Target, DUF2321 domain-containing protein from Bacteria (possibly one domain of a longer protein): MHENWYDTAQICLNGHIANARWVSRPQHNQDFCTKCGAKTIINCVACESPIRGYYHIPGVAAPNPRAVPAYCYNCGKAYPWTEAALKAARDLSDDLDGLSKEEKDKLKGTLDDLVKDSPQTAVAAGRFERLLSKAGKSASESFRQILVDVVSETAKKIIFPDR
Starting binder, a nanobody: EVQLAESGGGLVEPGGSLRLSCAASGRISDFLSMGWGRQAPGKQRELVATIVDDTVIYYVDSVKGRFTISRDNAKNTVYLQMNSLKPEDTAVYYCNARPGPSTRPSEKSWGQGTQVTVSS

This is the structural model for those sequences.
């Protein structure tokens, strides 16, 4: 074991952390999420790299992580909960009454940039916010429920500002 | 230990279809995930598709829209429906299964493979 190391996180398909210390605390391992019943995983679905959990520093006791990663650190592939949120957002976009087909396509076209925290994220978030406000307050709350935990902090501040 | 047996490979022309099957020695409902990988000549094996219960969680980008993974617990079988096949899909296709994360060892098991060849 190295001096500093990442434990493996056990996270359900809906993005709930079941055990942030799958290696060091195996007595807490569970195949199913106690919050939602979904099965848990420990590896990236594309490259099989372990999902990073609790970060061990010898002699330091830190709290368990509360946020789940959206993308794999090794290959960049979105984790299943990120993909599920993006799919739900696309499906909701298709169901909006207040937007044209072209506007729905533009809204969907921003989604990947909202979760990546890149230079394009603020531009994508601005486009998303403008189209979303045309669709109405009910749509805004639905997208918040789907996206607030998976979008980057940059996008979150623009689209879902703190109150 | 689980044994996985693939079938359904063969030679097909571009644009054609094949359906691969994977039979497991244990019950497929006992695994966390099942899926397919492939290895083309001179390349490393890549994951192609993964299903957890009835939920598909992964397709490699090159096969999205053309391949469909599914499972049938009653027949104890996992399938890969491959449509609109292209020469770059030529590979040995391997079934895989991973037990639940609480199971030790949690390592993925692989079958022996079935050859798929797409050529004109």

Residues are numbered sequentially along each chain shown, not by an antibody scheme. Every structure and every outcome below is a model's computed view of the interface; nothing here is measured at the bench.

The site on the target is made mostly of loops, with P26 and P80 contributed by helices. It mixes greasy residues (L13, W22, I41, I42, V45) with charged ones: D31 and E48 are acidic, K39 and K77 basic. In the starting model, the binder's CDR2 covers L13, K39, V45, A46, K77 and P80 through V52, D53, I57 and Y58. Its CDR3 reaches Q10, W22, D31, I42 and E48 through R98, P101, S102, R104 and K108. L32 in CDR1 lies against K39, T40 and I41, and framework residue L47 rests on A46 and E48.

The first mutant combines three substitutions, I57R, Y58H and R98M. In the starting design, I57 sits against target L13, V45 and P80, Y58 covers V45, A46 and K77, and R98 forms a salt bridge with E48. So here's the deal with this variant: it is predicted to bind the target worse. The model places none of the three new side chains with confidence. A charged arginine probably suits the greasy L13/V45/P80 patch poorly, and methionine cannot pair with E48, but the three effects are not separated. The starting design stays the best design so far.

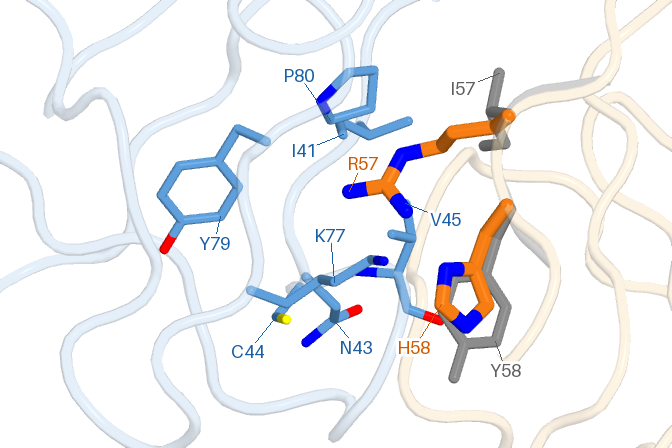
I57R and Y58H, laid onto the earlier design's pose, with the old side chains gray, the new ones orange and target residues I41, N43, C44, V45, K77, Y79 and P80 blue. In every panel, a dashed line is a polar contact in that particular model; a bond that most other predictions lack is treated as absent in the text.

The next mutant carries R98N alone, in CDR3, where R98 pairs with the acidic E48 of the target. For the R98N variant, the predicted binding affinity declines. The position of N98 is not modelled reliably. Asparagine is shorter than arginine and uncharged, so it likely fails to replace the link to E48. R98 is retained.

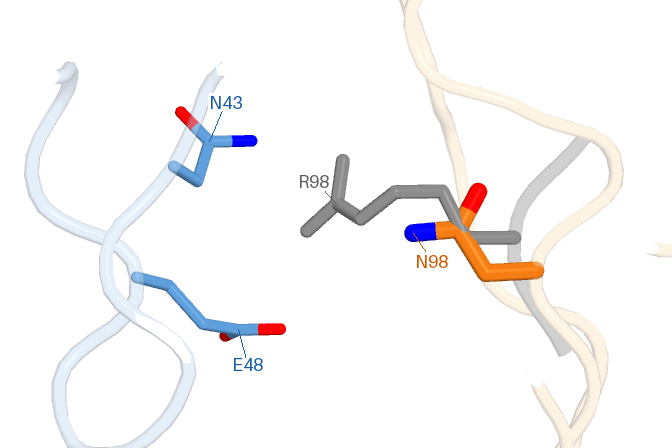
R98N, shown with target residues N43 and E48.

S102H changes a CDR3 serine that hydrogen-bonds to target D31 through both its backbone and its side chain. The computed verdict on S102H: it seems to hurt binding. No dependable placement emerges for H102. Histidine is often uncharged near neutral pH, so it may offer D31 too little attraction to make up for the serine's bonds. S102 remains.

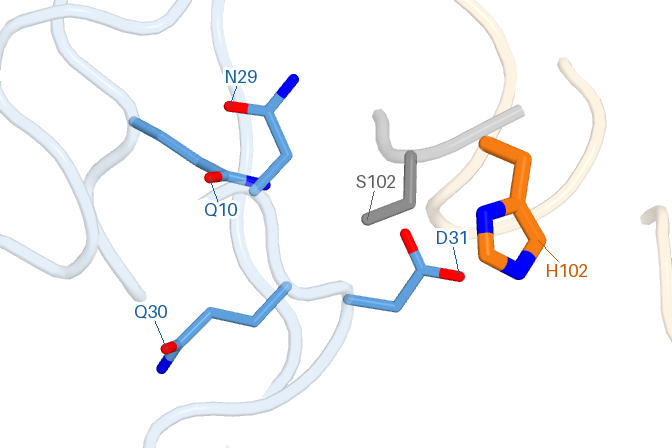
S102H, laid onto the earlier design's pose, near target residues Q10, N29, Q30 and D31.

D53Y replaces a CDR2 aspartate that lies against target K39. It is the D53Y variant whose binding to the target is assessed here, and that binding is predicted to be weaker than that of the best design so far. Y53 has no settled position in the model. Tyrosine is much larger than aspartate and lacks the negative charge that suits a lysine, which may account for the loss. D53 is kept.

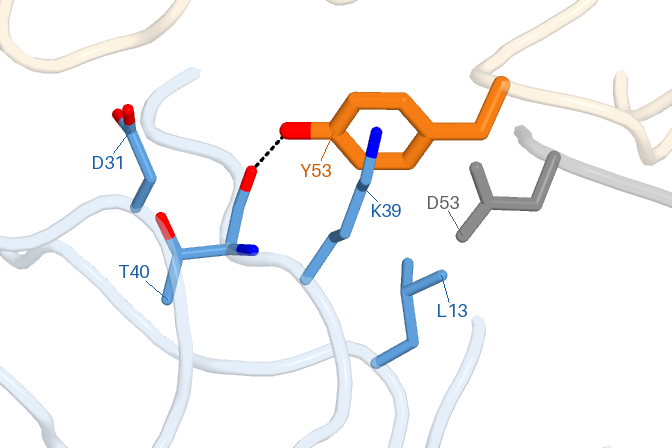
D53Y, with target residues L13, D31, K39 and T40.

A double mutant pairs D53Q with R104W. D53 again lies against K39, while the side chain of R104, in CDR3, hydrogen-bonds to the backbone of target W22. In the event of D53Q and R104W together, affinity for the target will probably decrease. Neither new side chain is positioned with certainty. Glutamine gives up the acid facing K39, and tryptophan is a bulky, mostly nonpolar stand-in for arginine; which change matters more is not resolved. Neither is adopted.

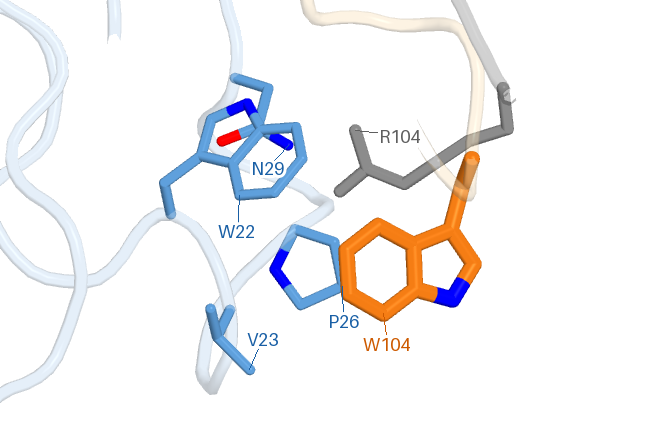
R104W, with target residues W22, V23, P26 and N29.

D53E keeps the acid at position 53 but lengthens the side chain, still opposite K39. Binding after D53E is predicted to be weaker. The model gives no trustworthy location for E53. Since the charge is unchanged, the extra length is the likelier problem, as if the spot favors a compact acid. D53 stays.

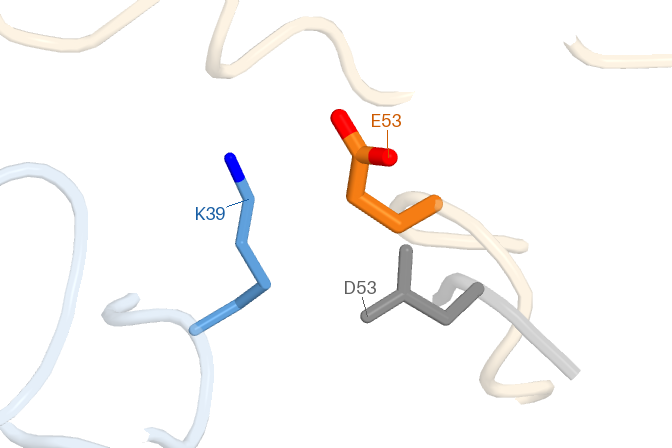
D53E, facing target residue K39.

S106N enlarges a CDR3 serine that makes no lasting contact with the target. So here's the deal with the S106N variant: it is predicted to bind the target far better. N106 now rests against W22 and I42, and the side chain of S102 gains a hydrogen bond to the backbone of D31. Asparagine is larger than serine while still polar, so it probably fills space that serine leaves open. This substitution stands alone, so the large predicted gain belongs to it. S106N is carried forward.

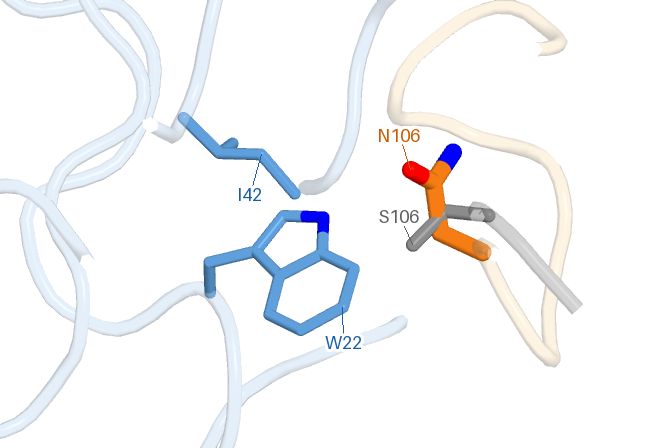
S106N, with target residues W22 and I42.

The next mutant adds L32N and I57T. By this stage L32, in CDR1, has no stable contact with the target, while I57 sits against L13 and V45. For the L32N and I57T variant, the predicted binding affinity improves. The side chain of N32 hydrogen-bonds to the backbone of T40, whereas T57 touches nothing consistently. Nearby, the backbone of F31 bonds to K39 and V56 moves onto L13 and P80, while V52 leaves K39. Swapping a greasy side chain for a polar one near exposed backbone is a plausible source of the gain, though the pair is not separated. Both substitutions are carried forward.

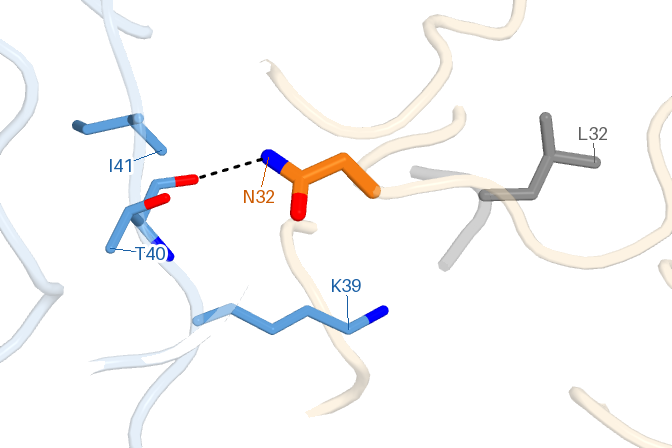
L32N, with target residues K39, T40 and I41.

A triple mutant brings D30P, F31S and V52I. D30 forms a salt bridge with target K39, the backbone of F31 hydrogen-bonds to the same lysine, and V52 lies on L13. The computed verdict on this trio: it seems to hurt binding badly. None of the three new residues is placed confidently. Proline cannot carry the charge that D30 offers K39, which may contribute, but the share of each substitution is unknown. None is kept.

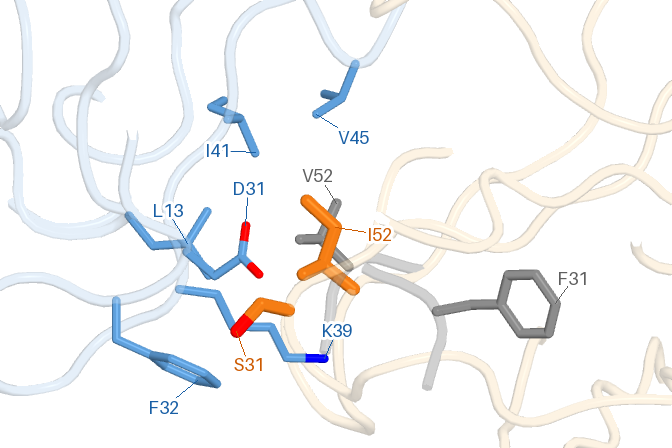
V52I and F31S, laid onto the earlier design's pose, with target residues L13, D31, F32, K39, I41 and V45.

F31L trims an aromatic CDR1 residue whose listed contact is a backbone hydrogen bond to K39. It is the F31L variant whose binding to the target is assessed here, and that binding is predicted to be on par with that of the best design so far. L31 makes the same backbone bond. Because the backbone supplies this contact, the identity of the side chain probably matters little. The best design so far keeps F31.

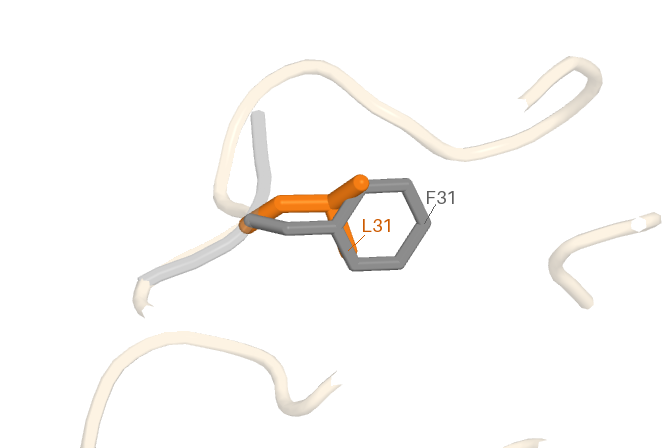
F31L, where no target residue is close enough to be drawn.

The next mutant joins F31L with R98Q. F31 still bonds to K39 through its backbone, and R98 now hydrogen-bonds to N43 as well as pairing with E48. In the event of F31L and R98Q together, affinity for the target will probably stay put. L31 has only a marginal contact with K39, and Q98 only a marginal one with N43. The contacts alone would suggest a loss, so they do not explain this result; glutamine's length and polar end may partly compensate. Neither substitution is carried forward.

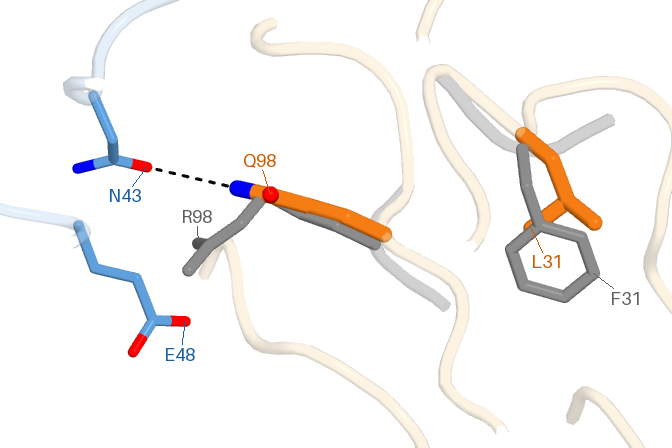
R98Q and F31L, with target residues N43 and E48.

Three substitutions come together next: F31L, T57I and S102R. F31 bonds to K39 through its backbone, T57 makes no steady contact, and S102 hydrogen-bonds to D31 through backbone and side chain. Binding after these changes is predicted to be stronger. I57 returns to L13 and V45, and R102 forms a salt bridge with D31 while lying against N29 and D31. L31 keeps only a slight contact with K39. Around them, V52 regains K39, T55 reaches L13 and Y58 covers K77, whereas V56 leaves L13 and P80. Opposite charges at R102 and D31, and a greasy side chain on a greasy patch, both fit the gain, but their shares are not isolated. All three substitutions are carried forward.

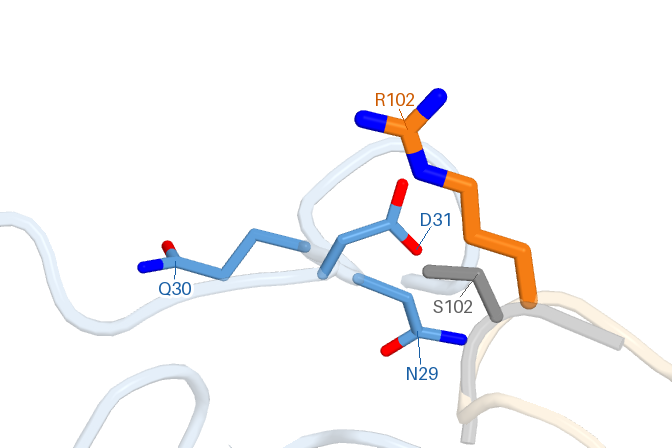
S102R, with target residues N29, Q30 and D31.

Y58E and P101R are tested together. Y58 covers V45, A46 and K77; P101 lies on Q10 and hydrogen-bonds to W22 through its backbone. So here's the deal with this variant: it is predicted to bind the target far worse. E58 still touches V45 and A46 but not K77. R101 shifts to I42, and its backbone bonds to D31 instead of W22. D53 loses its salt bridge with K39, while the backbones of N32 and V52 gain bonds to that lysine and T50 reaches V45. The lost ionic pair is a likely part of the decline, with no way to divide the blame between the two substitutions. Y58 and P101 stay.

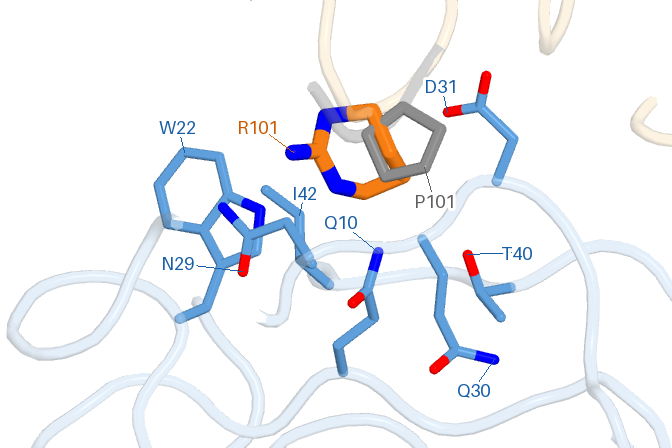
P101R, with target residues Q10, W22, N29, Q30, D31, T40 and I42.

R98G removes the side chain that hydrogen-bonds to N43 and forms a salt bridge with E48. For the R98G variant, the predicted binding affinity declines sharply. The model does not settle where G98 lies. Glycine has no side chain with which to make either contact, which probably explains much of the loss. R98 is retained.

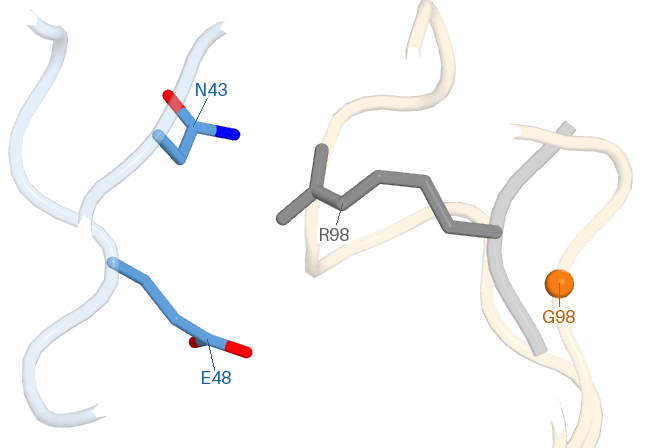
R98G, with target residues N43 and E48.

Another triple mutant carries N32H, D53W and P101T. The side chain of N32 bonds to the backbone of T40, D53 lies against K39 and pairs with it, and P101 sits on Q10 with a backbone bond to W22. The computed verdict on this trio: it seems to hurt binding. H32 has only faint contact with D31 and T40, and W53 lies on target F32 and K39. T101 gains bonds to Q10 and D31 and touches I42, and D54 takes up a salt bridge with K39. V52 leaves L13, R98 loses N43 and R104 leaves P26. With so many contacts gained as well as lost, the contacts do not clearly explain the outcome. None of the three is adopted.

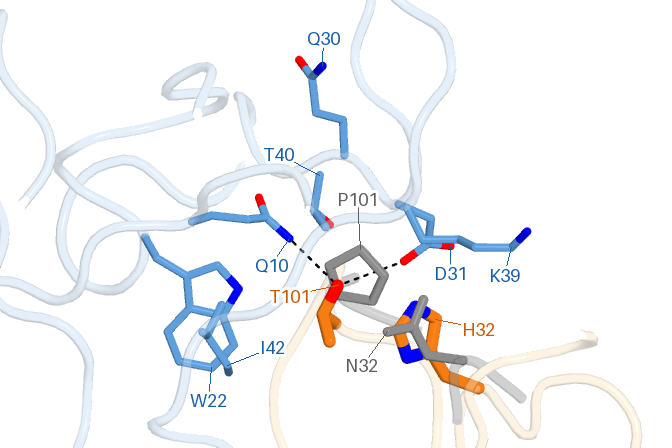
P101T and N32H, with target residues Q10, W22, Q30, D31, K39, T40 and I42.

The overall best design is therefore the one carrying F31L, L32N, S102R and S106N, with isoleucine back at position 57. It is predicted to bind far better than the starting design, and its modelled interface is confident.

Final design: EVQLAESGGGLVEPGGSLRLSCAASGRISDLNSMGWGRQAPGKQRELVATIVDDTVIYYVDSVKGRFTISRDNAKNTVYLQMNSLKPEDTAVYYCNARPGPRTRPNEKSWGQGTQVTVSS

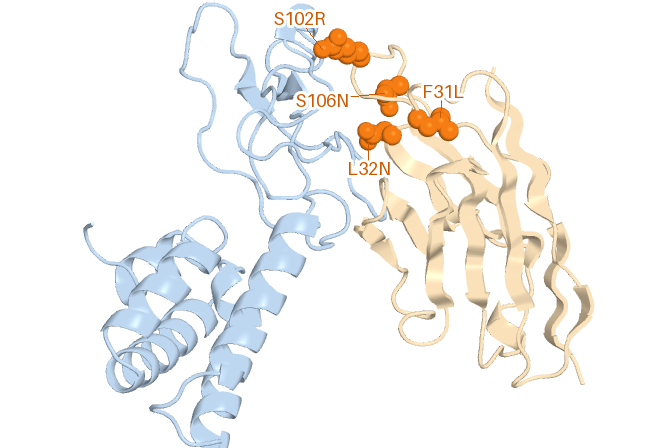
The whole final complex, with the target pale blue, the binder pale orange and the side chains that differ from the start as orange spheres.

Taken together, the predictions favor a binder that matches the target's charges and fills its greasy patches. In CDR3, position 106 wants a side chain large enough to reach W22 and I42; asparagine does this, and it is the clearest single gain. Position 102 faces the acidic D31, where arginine looks well suited, although its benefit is not isolated from T57I. Position 98 wants a long side chain with a polar end near N43 and E48: asparagine and glycine alone are both predicted to be worse, while glutamine, tested with F31L, holds level. Proline at 101 and arginine at 104 are best left alone, though their replacements are tested only in combinations.

In CDR2, position 53 favors a compact acid opposite K39; even glutamate is predicted to be weaker. Position 57 probably suits a greasy side chain against L13 and V45, with arginine a poor prospect, yet threonine appears in one improved pair, so the preference is not absolute. Tyrosine at 58 covers V45, A46 and K77, and neither histidine nor glutamate appears in a successful combination.

In CDR1, asparagine at 32 offers a polar contact to the backbone of T40, while position 31 tolerates leucine in place of phenylalanine. The main things to avoid are discarding the partners of K39 and E48, placing charge on the L13/V45 patch, and assuming that more contacts always mean stronger predicted binding.